Q: The target is an Asp23/Gls24 family envelope stress response protein from Curtobacterium.

Target sequence: MSPRSPRRVRCATAVPRSLHYGVAVPSYRVTLAVGALAAGTTPDAVLPEAARLVAELTVVEAKDVQLLRGVPCAVIRYDAPSDEIAEAVAEHTVDGLAGVVEVRSAAVTRRDGARWTPVR

Starting minibinder: SISSGEYSVGQSLKLPDKEWRLRARFFEDVVVLVLKKKDKPAVLYEYPYKIEKGKKVKASLEVKDGLVTFKIENVSLVYDDNAEFVKQN

A: Every structure and every effect on binding here is a computational prediction, not a measurement.

Q: The first variant carries R23E, K36E and E84Q. Binder Arg23, Lys36 and Glu84 form salt bridges with target Asp95, Glu56 and Arg10, respectively. Would you expect these mutations to destabilise the complex?

A: Yes, it is predicted to be greatly destabilised, with no reliable binding pose. Two new negative charges near target acids probably cause repulsion, though the mutations cannot be judged separately.

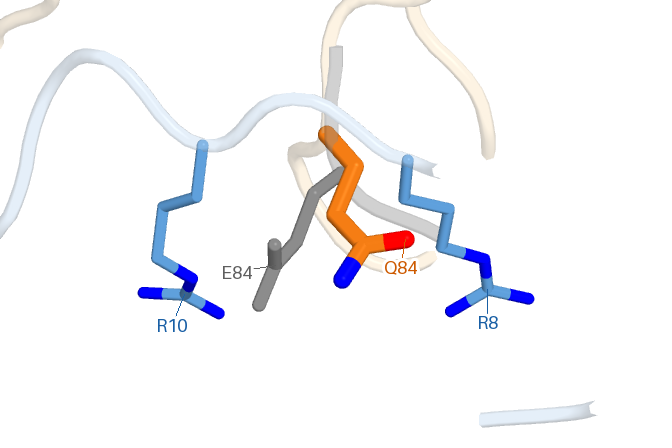
E84Q is overlaid on the parent's pose, with the old side chain gray, the new one orange, and target Arg8 and Arg10 blue. These views use one predicted model apiece and draw its polar contacts as dashes; the text follows the consensus of the predictions, so the two can differ.

Q: Binder Arg25 pairs with target Glu91, Phe27 rests against target Glu84 and Glu87, and Ala42 meets target Glu56 and Leu57. Is a variant with R25A, F27Y and A42V likely to gain or lose affinity?

A: It is predicted to lose a great deal, and its placement becomes uncertain. Removing the arginine's salt bridge may contribute, as may the added bulk in two loops.

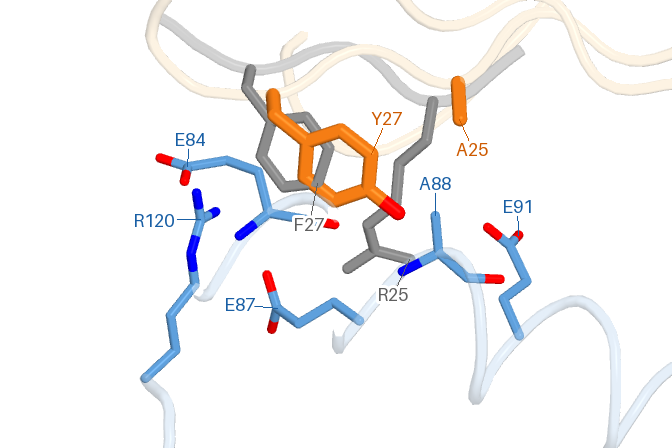
F27Y and R25A are overlaid on the parent's pose near target Glu84, Glu87 and Glu91.

Q: Do F27H, E46R and A83G make a better or a worse binder? Phe27 touches target Glu84 and Glu87, Glu46 in strand 5 touches target Ile85, and Ala83 has no steady contact.

A: Neither; predicted binding stays comparable, so the parent sequence is kept. His27 retains only target Glu84. Arg46 keeps target Ile85, adds Val15 and forms a backbone hydrogen bond with Thr13. Its long side chain may substitute for glutamate's packing despite the opposite charge.

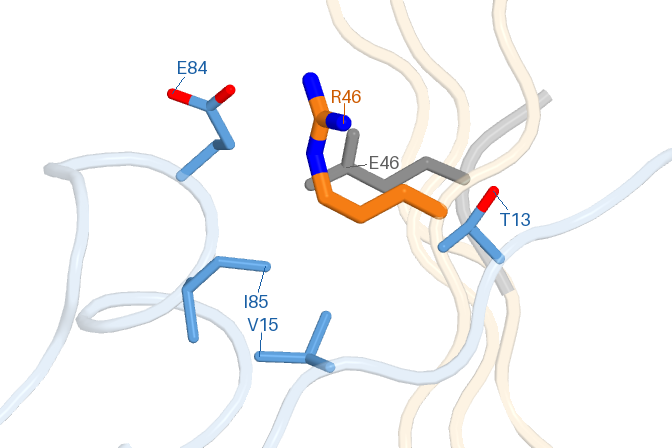
E46R is shown with target Thr13, Val15, Glu84 and Ile85.

Q: Next come R23S, V34I and D39G. Arg23 in strand 3 contacts target Glu91, His92 and Asp95, Val34 in strand 4 touches target Leu57 and His92, and Asp39 has no regular partner. Would the complex be destabilised?

A: No, it is predicted to be greatly stabilised, and this becomes the parent sequence. The pose shifts, and Ile34 reaches target Ala88 as well as Leu57 and His92, while Ser23 and Gly39 make no steady contact. The extra methyl group plausibly fills space against the target helices, but shortening residue 23 or loosening the loop could also help.

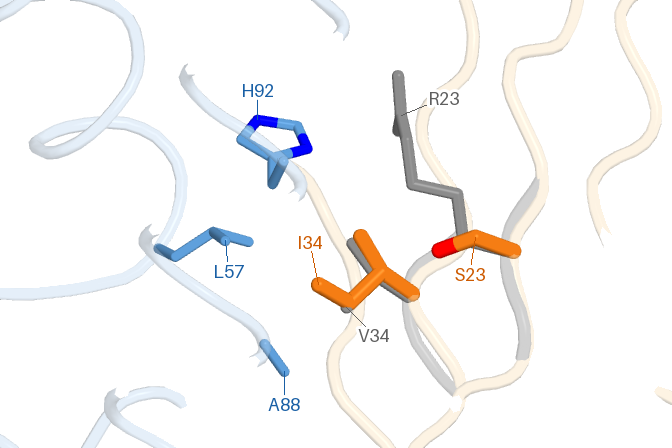
V34I and R23S are shown near target Leu57, Ala88 and His92, with the old binder overlaid on the new pose.

Q: Is affinity likely to rise or fall with E46F and Y79L? Glu46 lies against target Ile85, while Tyr79 in strand 8 has no lasting contact.

A: Predicted affinity falls sharply, and no dependable pose emerges. A rigid ring may fit poorly beside target Ile85, or losing the tyrosine may disturb the binder's own sheet.

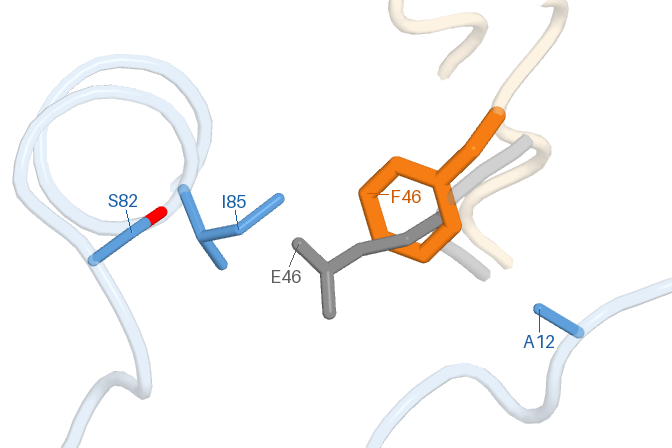
E46F is shown with target Ala12, Ser82 and Ile85.

Q: Do K18S and V32I improve or worsen the binder? Lys18 sits in a loop without a target partner, and Val32 in strand 4 touches target Ile85 and Ala88.

A: They improve predicted binding, and both join the parent sequence. Ile32 meets target Glu84 and Ala88 in a shifted pose. Binder Leu44 gains a backbone hydrogen bond to target Ala12, and binder Tyr45 gains packing against target Val9 and Arg10. The larger side chain may seat the sheet better, although K18S could share the credit.

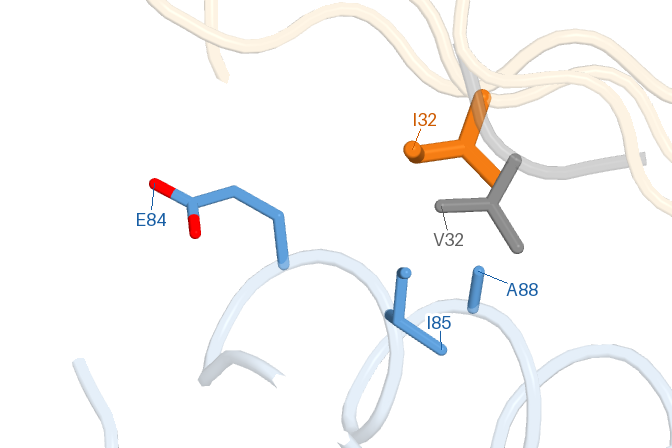
V32I is shown with target Glu84, Ile85 and Ala88.

Q: Would V30H, I34L and F85L destabilise the complex? Val30 touches target Glu84, Ile34 contacts target Leu57, Ala88 and His92, and Phe85 grazes target Arg10 and Cys11.

A: Yes, severely, according to the prediction, which cannot place the binder with confidence. Two mutations reshape the nonpolar face of strand 4, possibly spoiling its fit against the helices.

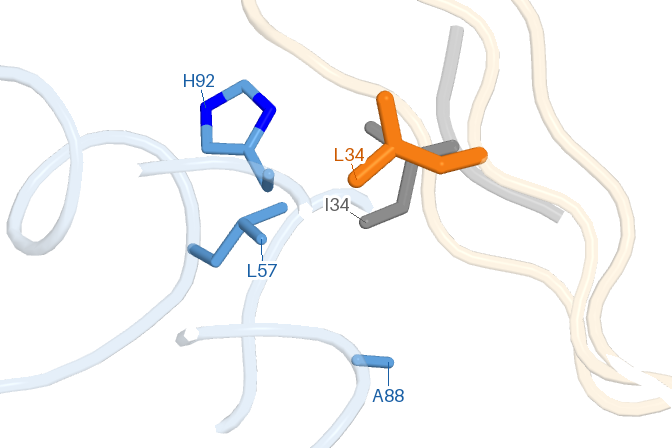
I34L is shown with target Leu57, Ala88 and His92.

Q: Ala42, in a loop, touches target Glu56. Phe85 only brushes target Arg10 and Cys11, as Asn89 does target Pro3. Do A42N, F85Q and N89Y gain or lose affinity?

A: They are predicted to lose it. Asn42 hydrogen-bonds to target Glu56 and touches Leu57, while binder Gln85 and Tyr89 have no steady contacts. The pose shifts, separating binder Ile34 from target His92 and breaking the salt bridge from binder Arg25 to target Glu87. These losses may outweigh the new polar contacts.

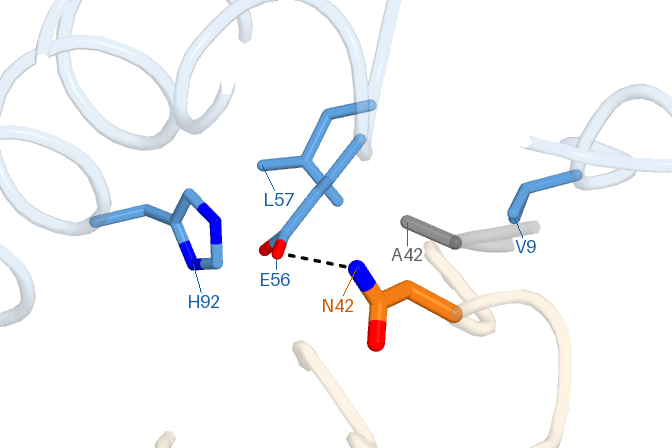
A42N is shown with target Val9, Glu56, Leu57 and His92.

Q: Is the binder better or worse with I34L, Y45I and S76F? Ile34 contacts target Leu57, Ala88 and His92, and Tyr45 lies along target Val9 to Cys11. Ser76 touches target Pro6 and shares a backbone hydrogen bond with target Arg7.

A: It is predicted to be much worse. Leu34 misses target Ala88, Ile45 and Phe76 make no steady contact, and binder Leu44 loses its backbone bond. The grip probably suffers on both the helices and the target's N-terminal loop.

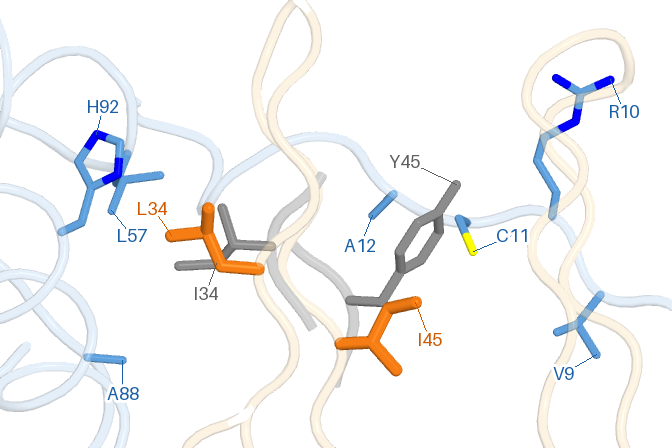
I34L and Y45I are shown with target Val9 to Ala12, Leu57, Ala88 and His92.

Q: Lys14 in strand 2 forms salt bridges with target Glu91 and Asp95, and Glu46 touches target Ile85. Would you expect K14W and E46D to destabilise the complex?

A: Yes, a large loss of stability is predicted. Trp14 still lies against both acids but cannot pair with their charges. Asp46 loses contact with target Ile85, probably because it is one carbon shorter.

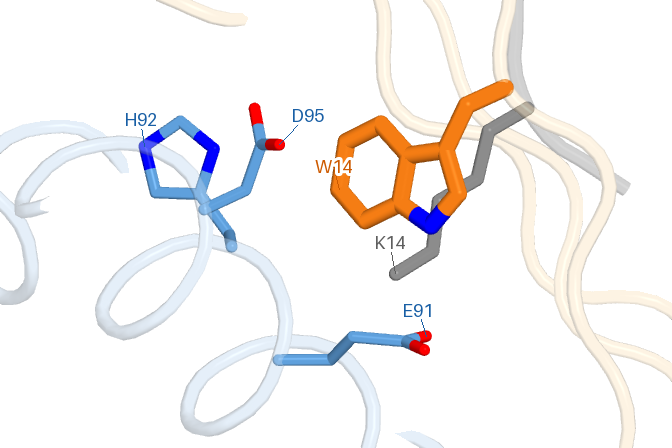
K14W is shown with target Glu91, His92 and Asp95.

Q: S3K, Q11E and A83G change strand 1, strand 2 and a loop, all at positions without steady target contacts. Which way is affinity likely to go?

A: It is predicted to rise, and all three enter the parent sequence. The new residues have no steady contacts either, so local interactions do not explain the gain. The pose shifts, however: binder Leu44 moves its backbone hydrogen bond from target Ala12 to Val9, and binder Val43 meets target Arg8. This realignment may suit strand 5 better.

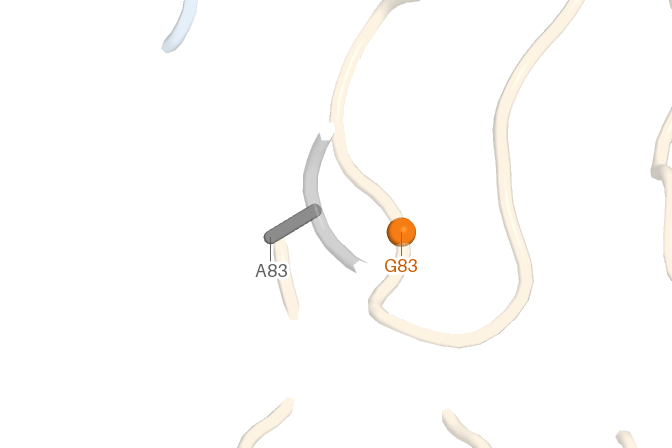
A83G is shown with the old binder overlaid on the new pose and no target residue close enough to draw.

Q: In strand 3, Arg21 hydrogen-bonds to the backbone of target His92, and Arg25 pairs with target Glu87 and Glu91. Do R21Y and R25M give a better or a worse binder?

A: A far worse one is predicted, with no trustworthy pose. Both replacements are uncharged, which likely removes much of the attraction to this acidic helix.

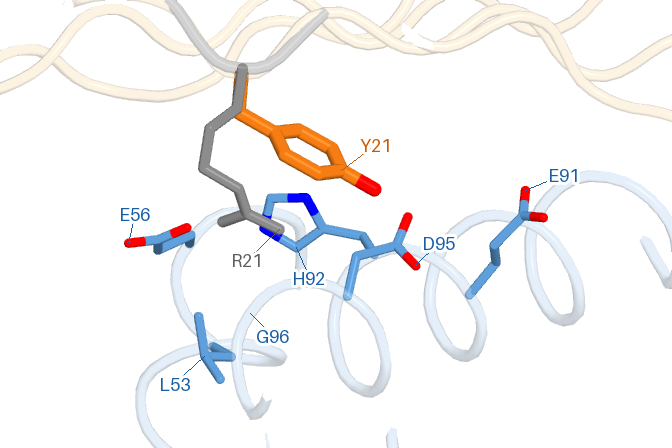
R21Y is overlaid on the parent's pose near target Glu56, Glu91, His92 and Asp95.

Q: Would S23K and I34N destabilise the complex? Ser23 has no regular partner, while Ile34 sits against target Leu57, Ala88 and His92.

A: Yes, the modelled complex is far less stable and its arrangement is uncertain. Asparagine probably suits this largely nonpolar patch poorly, and lysine restores bulk at position 23 that may no longer fit.

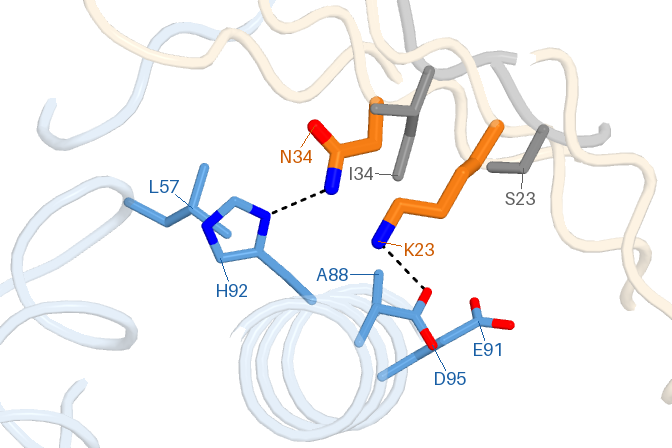
I34N and S23K are shown with target Leu57, Ala88, Glu91, His92 and Asp95.

Q: Ser12 hydrogen-bonds to target Glu91, Ile34 holds the patch around target Ala88, and Ala42 touches target Glu56 and Leu57. Do S12A, I34L and A42K raise or lower affinity?

A: They lower predicted affinity greatly, leaving no clear pose. Alanine cannot make serine's side-chain hydrogen bond, leucine branches differently from isoleucine, and lysine may crowd the loop. Any of these could contribute.

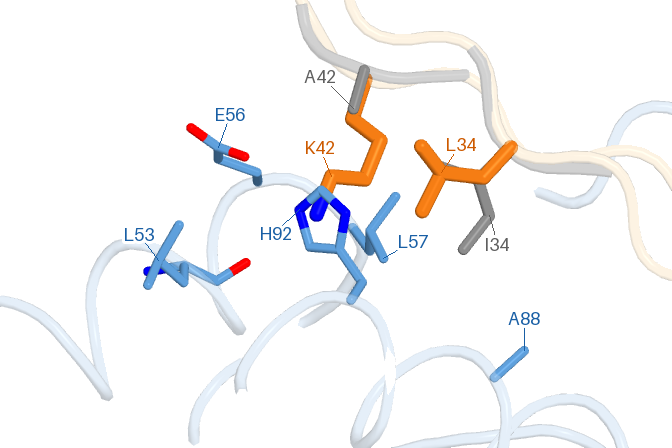
I34L and A42K are overlaid on the parent's pose near target Glu56, Leu57, Ala88 and His92.

Q: Do I34V, E46V and P48I help or harm the binder? Ile34 holds that same patch. Glu46 touches target Val9 and Ile85 and makes a backbone bond with target Arg7, while Pro48 skims target Arg4.

A: They harm predicted binding. In a shifted pose, Val34 misses target Ala88, Val46 keeps target Ile85 but moves its backbone bond to Arg10, and Ile48 only grazes target Arg7. Binder Tyr45 and Tyr47 lose target Arg7 and Pro6, respectively, suggesting a poorer alignment of the loop.

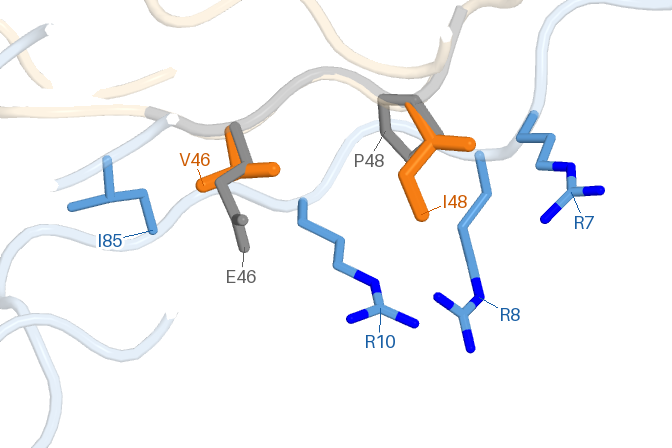
E46V and P48I are shown near target Arg7, Arg8, Arg10 and Ile85, with the old binder overlaid on the new pose.

Q: Would F27Y, I34L and Y47M destabilise the complex? Phe27 touches target Glu84 and Glu87, Ile34 touches target Leu57, Ala88 and His92, and Tyr47 covers target Arg4 to Pro6.

A: Yes, the predicted loss is large. Tyr27 adds a hydrogen bond to target Glu87, but Leu34 again misses target Ala88, and Met47 scarcely reaches target Pro6. The lost packing seems to outweigh the added bond.

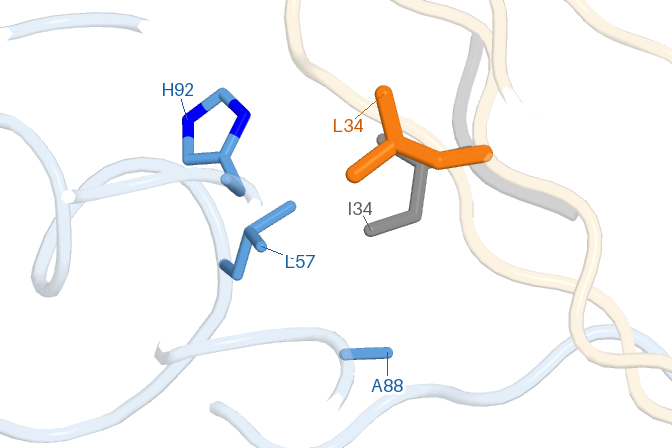
I34L is shown beside target Leu57, Ala88 and His92.

Q: Ser12 in strand 2 hydrogen-bonds to target Glu91, and Lys50 sits in a loop with no steady contact. Is a variant with S12Q and K50E likely to gain or lose affinity?

A: It is expected to lose a lot. Gln12 only brushes target Glu91 and Asp95, Glu50 finds no partner, and binder Lys14 loses its salt bridge to target Glu91. The longer glutamine may disrupt this polar network, though the charge reversal could also matter.

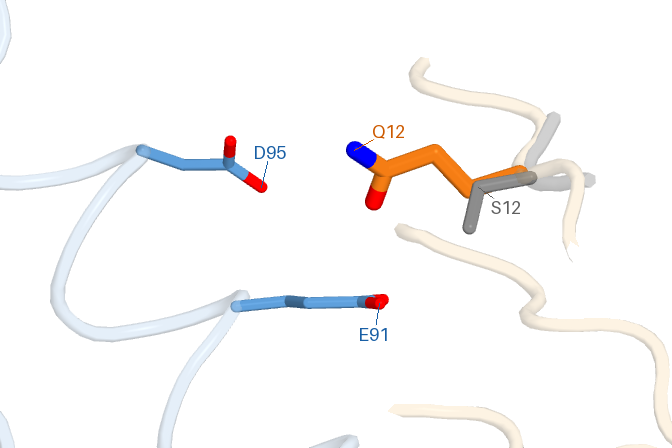
S12Q is shown with target Glu91 and Asp95.

Q: Which design is best overall?

A: The one carrying S3K, Q11E, K18S, R23S, V32I, V34I, D39G and A83G, which is predicted to bind far better than the start.

Final sequence: SIKSGEYSVGESLKLPDSEWRLSARFFEDVVILILKKKGKPAVLYEYPYKIEKGKKVKASLEVKDGLVTFKIENVSLVYDDNGEFVKQN

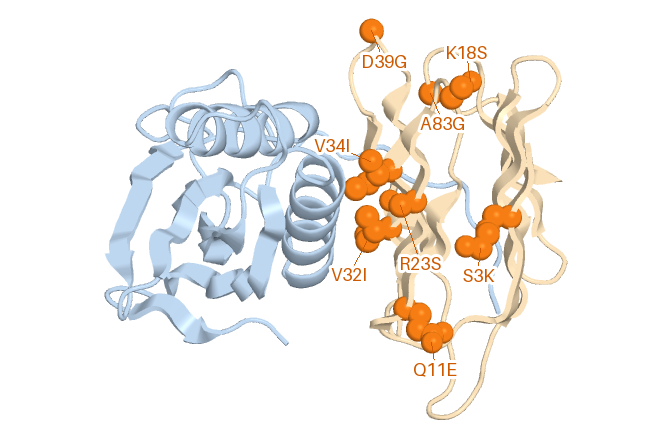
The final complex shows the target in pale blue and the binder in pale orange, with side chains that differ from the start as orange spheres.

Q: What does this target want from a binder?

A: The predictions favor a nonpolar strand 4 against the target helices, with Val30, Ile32 and Ile34. Isoleucine at 34 reaches target Ala88, which valine and leucine miss wherever contacts can be assigned. Every variant replacing it fares worse, though always alongside other mutations.

Around that patch, they favor binder Lys14, Arg21 and Arg25 facing the acidic helix that carries target Glu87, Glu91 and Asp95, with the binder's small Ser12 bonding to target Glu91. Along strand 5, they favor backbone pairing from Leu44 and Glu46 to target Val9 and Arg7, tyrosines at 45 and 47 against the same loop, and a long, flexible side chain at 46 to reach target Ile85.

They argue against removing those positive charges, reshaping position 34, shortening residue 46 or replacing the two tyrosines. Because the mutations come in groups, each of these preferences remains an inference.